An exposed aromatic ring among charged side chains poses a double problem for a binder, which must cover the greasy surface while giving the polar groups nearby either partners or water. Such a site, built from strands, loops and the start of a helix, lay on a dinitrogenase iron-molybdenum cofactor biosynthesis domain-containing protein from Prolixibacteraceae. The binder was a nanobody, numbered sequentially along its chain rather than by an antibody scheme.

Target: MNITFALALNNNGIFEKKHFGDTDKFAIYTYENQELSFKEELKNTFKTMDEVQEHGSKKKGSAIISFLKEKGVSVLVSKQFGRNIKMVNQHFVPVIIAENDHNIAVEVLQKHMNWFKDELQNRKENYMLFHIKNGILKMHVKKD

Starting nanobody: EVQLVESGGGLVQAGGSLRLSCVASGIIISKHQIAWYRQPPGNERDWVATIYKSKPNYADSVKGRFTVSRDNAKNTLYLQMNSLEPEDTATYYCWDWNSHIWGQGTLVTVSS

All structures, and the effects of all replacements, were computed rather than measured. Each mutant was made from and compared with the reference, the best design up to that point. At the start, the binder's framework met the target's Glu41 and Lys43, CDR2 lay along the strand bearing target Phe38, and CDR3 reached target Asp101, His102 and Asn103.

The first mutant was Thr50Trp, at a CDR2 position that rested against target Phe38. With this replacement, predicted binding weakened sharply. No reliable complex could be modelled, possibly because an indole needed much more room than threonine had occupied.

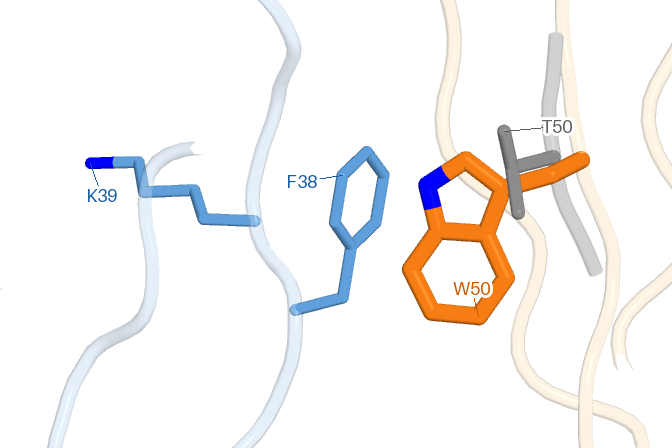
Thr50Trp, overlaid on the earlier pose near target Phe38 and Lys39, with the old side chain gray, the new one orange and target residues blue. The close-ups each come from a single predicted structure, whose polar contacts are dashed; the text goes by what most predictions agree on, which may be fewer bonds.

Ile34Met altered a CDR1 residue with no lasting target contact. In this binder, it boosted predicted binding and became the reference. Met34 made no lasting contact either, but neighbouring Gln33 gained a hydrogen bond to target Tyr29 and contact with Phe38, while binder Tyr52 left target Ser37 and Phe38. The benefit was probably indirect, through repositioning of the loops.

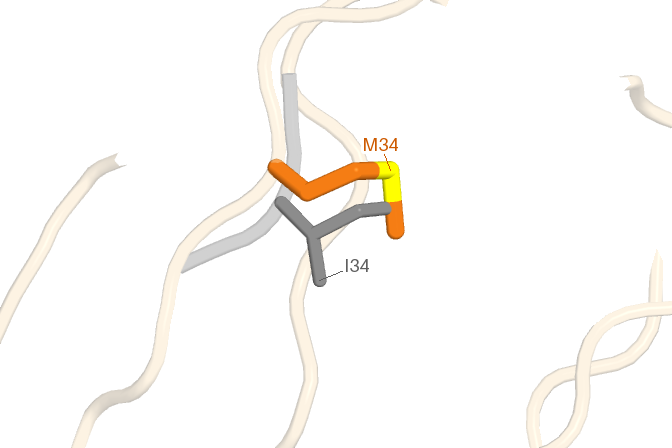
Ile34Met, with no target residue close enough to draw.

In Thr50Val+Asn57Gly+Trp97Pro, all three original residues touched the target. Thr50 met Phe38; Asn57, in CDR2, lay against Phe38 and Lys39 and hydrogen-bonded to the Phe38 backbone; Trp97, in CDR3, covered Leu9, Gly13 and His102 and bonded through its backbone to Asn103. The predicted hold was far looser, with no dependable pose. Glycine has no side chain and proline no backbone NH, but their effects could not be separated from that of valine.

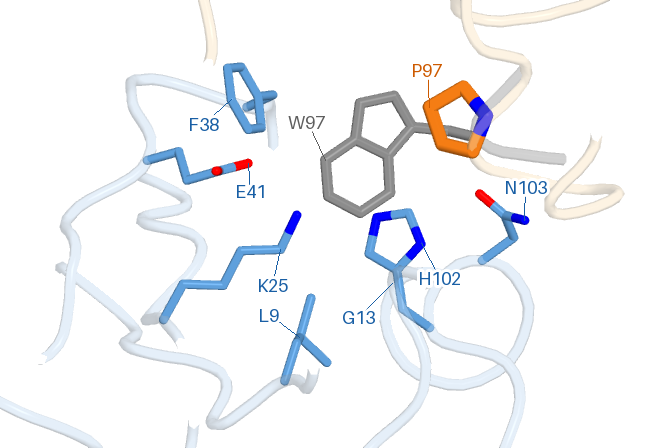
Trp97Pro, overlaid on the earlier pose near target Leu9, Gly13, His102 and Asn103.

Lys31Leu+Tyr52Gln+His100Tyr changed two residues without steady contacts, in CDR1 and CDR2, and a CDR3 histidine that hydrogen-bonded to target Asp101 and the Asn12 backbone. Predicted binding improved, and all three were carried forward. Tyr100 lay against target Gly13, Ile14 and Asp101, hydrogen-bonding to Asp101, Asn103 and the His102 backbone. Leu31 stayed clear and Gln52 grazed the target, while binder Gln33 and Trp95 loosened their contacts with target Phe38 and Asn12, respectively. Tyrosine's combination of ring and hydroxyl was a plausible, though unisolated, cause.

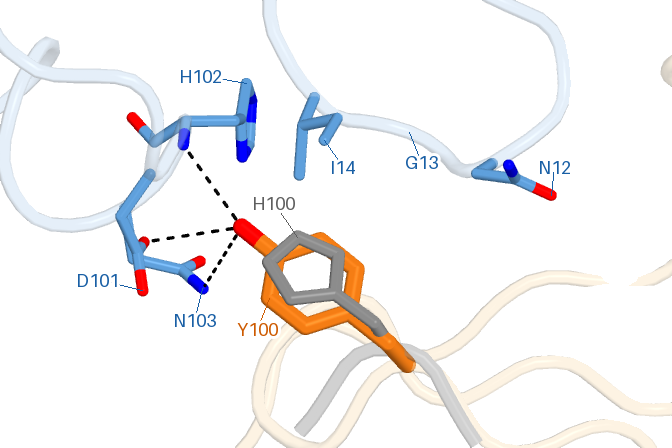
His100Tyr near target Asn12, Gly13, Ile14 and Asp101 to Asn103.

Trp97Phe+Asn98Phe+Tyr100Lys replaced both CDR3 rings flanking target Gly13, along with an asparagine that brushed target Asn103. The combination greatly reduced predicted binding, leaving the placement uncertain. A smaller ring at 97 and none at 100 may have covered too little surface.

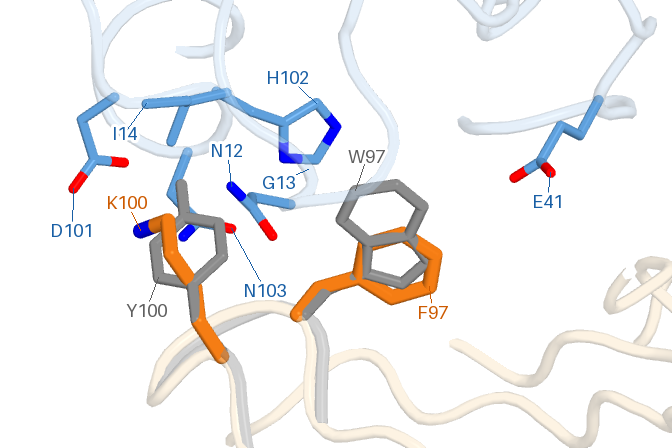
Tyr100Lys and Trp97Phe, overlaid on the earlier pose near target Gly13, Ile14, Asp101 and His102.

Thr50Ser+Asn57Trp+Tyr100Glu changed two residues touching target Phe38 and the tyrosine bonded to target Asp101. The computed hold was much looser, and no trustworthy complex emerged. Glutamate may have repelled Asp101, although either CDR2 replacement could also have been responsible.

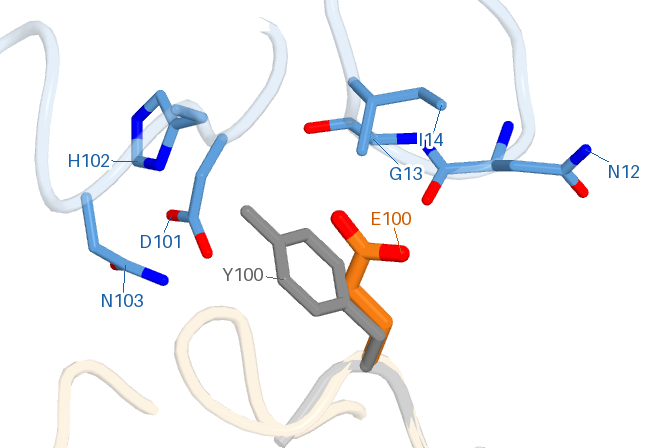
Tyr100Glu, overlaid on the earlier pose near target Gly13, Ile14 and Asp101.

Ser54Asn concerned a CDR2 residue that made no steady contact. With it, predicted binding held about steady, and the reference was unchanged. Asn54 also stayed off the target, so exchanging one small polar group for another presumably mattered little.

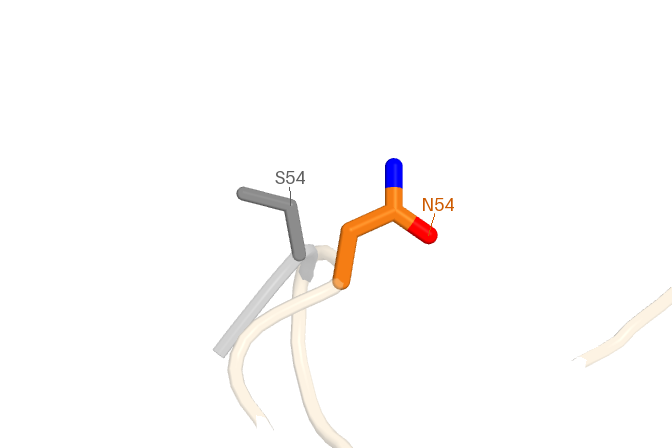
Ser54Asn, with no target residue within drawing range.

Tyr100Asp replaced only the ring lying against target Gly13, Ile14 and Asp101. In this binder, it cut predicted binding severely, and no pose was convincing. Aspartate offered little nonpolar surface and probably set a negative charge beside target Asp101, where tyrosine could donate a hydrogen bond.

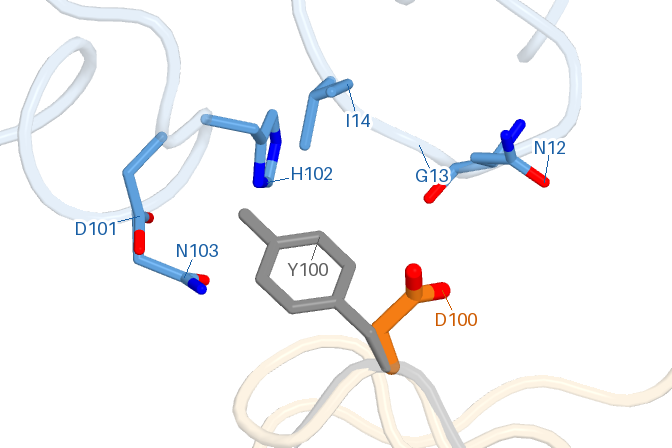
Tyr100Asp, overlaid on the earlier pose near target Gly13, Ile14 and Asp101.

Gln33Leu+Asn57Leu+Trp95Met replaced the amides bonded to target Tyr29 and the Phe38 backbone, plus a CDR3 tryptophan skimming target Asn12 and Gly13. The predicted hold was far looser, without a reliable arrangement. Leucine could not reproduce the side-chain hydrogen bonding of Asn57, one of several possible causes.

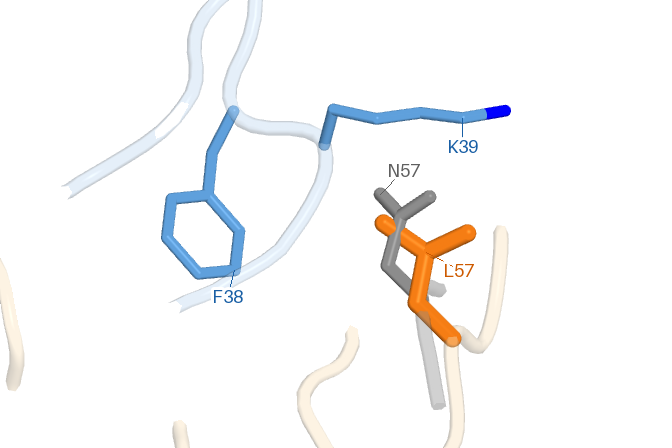
Asn57Leu near target Phe38 and Lys39.

Gln33Val changed only the CDR1 glutamine bonded to target Tyr29. Predicted binding weakened greatly, and the complex could not be modelled with confidence. A short, branched side chain may have fitted poorly where a long, flexible one had been.

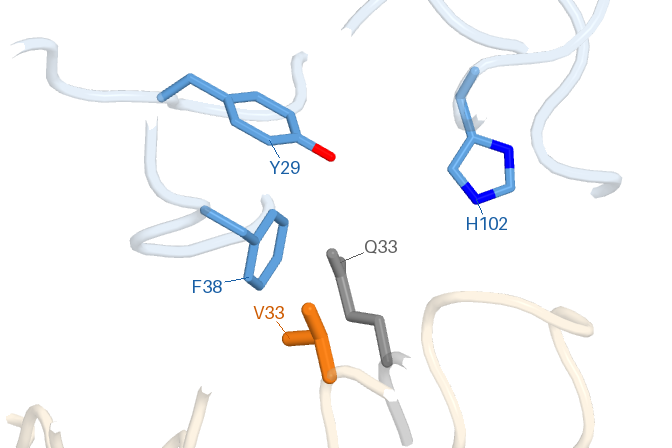
Gln33Val near target Tyr29, Phe38 and His102.

Gln33Met+Ser54Asn+Pro56Leu altered the same glutamine and two CDR2 residues lacking steady contacts. This combination boosted predicted binding and became the reference. Met33 settled against target Phe38 in place of the Tyr29 hydrogen bond, which was therefore apparently dispensable. Asn54 and Leu56 stayed off the target, but binder Lys55 gained contact with target Ser37, and binder Lys53 lost its salt bridge to target Glu35. Since Ser54Asn alone had been neutral, the likelier causes were methionine's nonpolar reach, a CDR2 adjustment on losing proline, or both.

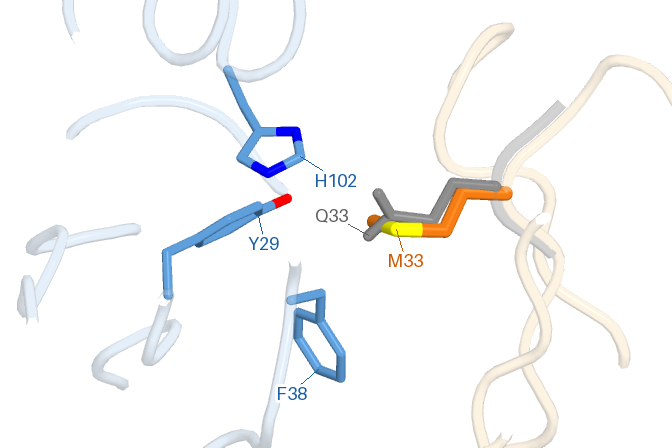
Gln33Met near target Tyr29, Phe38 and His102.

Trp95Phe shrank the ring that skimmed target Asn12 and Gly13. The predicted hold was neither appreciably tighter nor looser, so Trp95 stayed. Phe95 still brushed Asn12, suggesting that this peripheral position did not need the full indole.

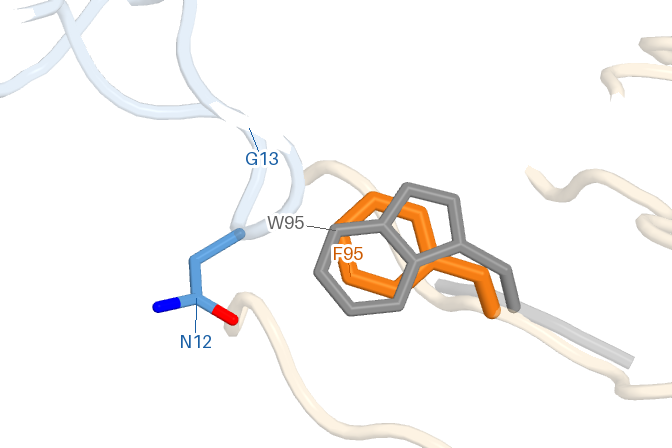
Trp95Phe near target Asn12 and Gly13.

Trp97Asp replaced the indole covering target Leu9, Gly13 and His102. With this change, predicted binding fell steeply, and no credible pose remained. Aspartate could in principle keep the backbone bond to target Asn103, so the likely costs were lost packing and a charge on a largely nonpolar patch.

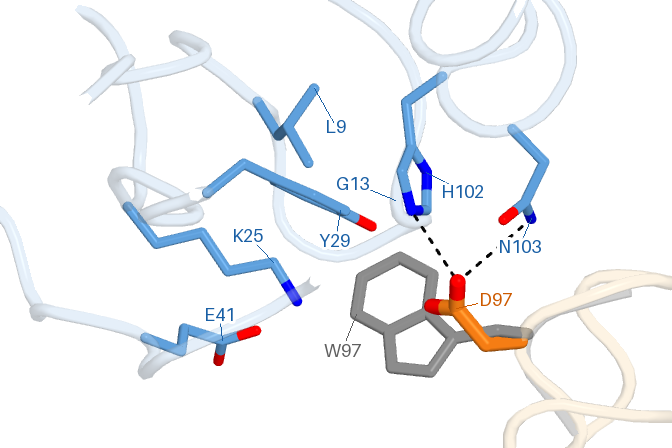
Trp97Asp, overlaid on the earlier pose near target Leu9, Gly13, His102 and Asn103.

Lys53Ser+Lys55Arg+Asn57Thr changed three CDR2 residues, which respectively grazed target Glu35, bonded to Ser37 and bonded to the Phe38 backbone. The mutant showed reduced predicted binding and was set aside. Ser53 lost contact, Arg55 preserved the Ser37 interactions, and binder Met33 gained contact with target His102. Thr57 touched only target Lys39, making the lost grip on Phe38 a reasonable suspect.

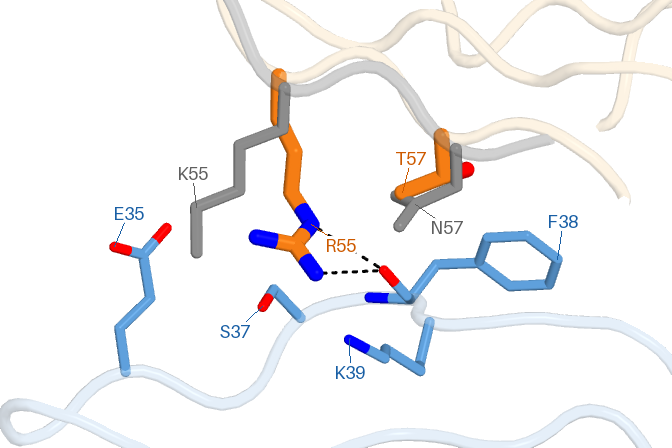
Lys55Arg and Asn57Thr near target Glu35, Ser37, Phe38 and Lys39.

Ile29Leu+Gln52Glu+Tyr100His combined two positions lacking steady contacts, in CDR1 and CDR2, with the tyrosine at target Asp101. The computed hold was much looser. His100 kept a hydrogen bond to Asp101 and contact with Gly13 and bonded to the Asn12 backbone, but lost Ile14 and the His102 backbone. Binder Trp95 gained contact with target Asn12, Leu29 stayed clear, and Glu52 grazed target Phe38. The smaller ring may have cost packing, though the new charge at 52 could also have contributed.

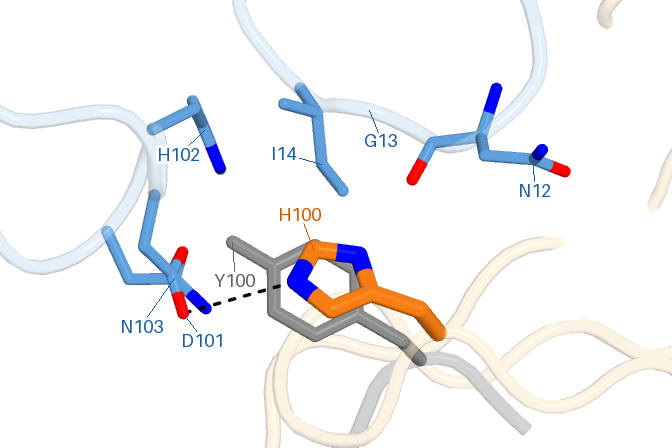
Tyr100His near target Asn12, Gly13, Ile14, Asp101 and His102.

Met33Ile+Asn57Leu+Tyr100Ser changed two partners of target Phe38 and the ring against target Ile14. Predicted binding weakened drastically, with no well-defined complex. Branching at 33, loss of the amide at 57 and loss of the ring at 100 were all plausible causes.

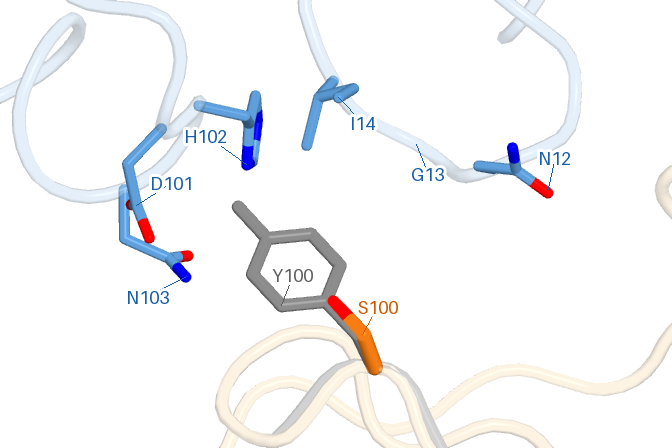
Tyr100Ser, overlaid on the earlier pose near target Gly13, Ile14 and Asp101.

Thr50Ile+Asn57Glu+Asn98Gln altered two residues against target Phe38 and one brushing target Asn103. In this binder, they greatly reduced predicted binding. Ile50 and Gln98 kept similar contacts, while Glu57 still touched target Phe38 and Lys39 and formed a salt bridge with Lys39, but lost the backbone hydrogen bond. An exposed ion pair may have been poor compensation, although the contacts did not fully explain so large a drop.

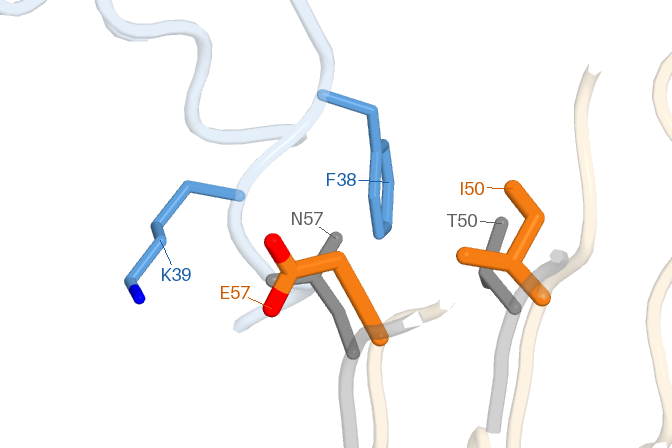
Asn57Glu and Thr50Ile near target Phe38 and Lys39.

The best design was thus the reference carrying Lys31Leu+Gln33Met+Ile34Met+Tyr52Gln+Ser54Asn+Pro56Leu+His100Tyr. It had a confidently modelled interface and far better predicted binding than the starting nanobody.

Final nanobody: EVQLVESGGGLVQAGGSLRLSCVASGIIISLHMMAWYRQPPGNERDWVATIQKNKLNYADSVKGRFTVSRDNAKNTLYLQMNSLEPEDTATYYCWDWNSYIWGQGTLVTVSS

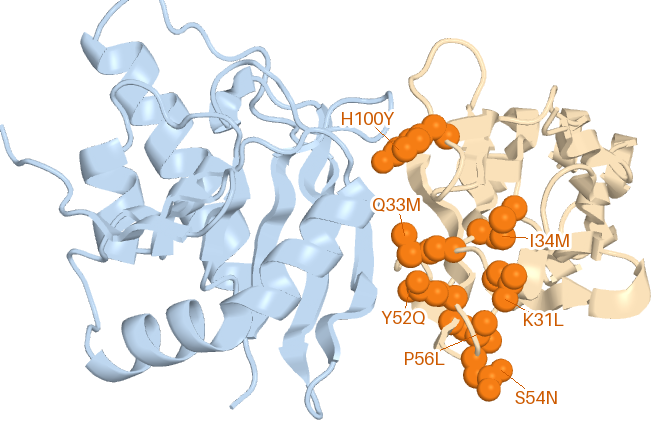
The final complex, with the target pale blue, the binder pale orange and side chains that differ from the start as orange spheres.

The predictions favored a binder that surrounded target Phe38 with a long, unbranched side chain at 33, best represented by methionine, a compact threonine at 50, and an asparagine at 57 that bonded to the target's backbone. In CDR3 they favored tryptophan at 97, over target Leu9, Gly13 and His102, and tyrosine at 100, covering target Ile14 and bonding to Asp101. Binder Lys55 met target Ser37, and Met34 appeared to help indirectly. The framework residues, never varied, completed the interface: Tyr37 at target Glu41, Asp46 at Lys43, and Trp47 across Phe38, Glu40 and Glu41. Single replacements argued against tryptophan at 50, valine at 33 and aspartate at 97 or 100. Every mutant lacking Asn57 also had weaker predicted binding, though always with other replacements present.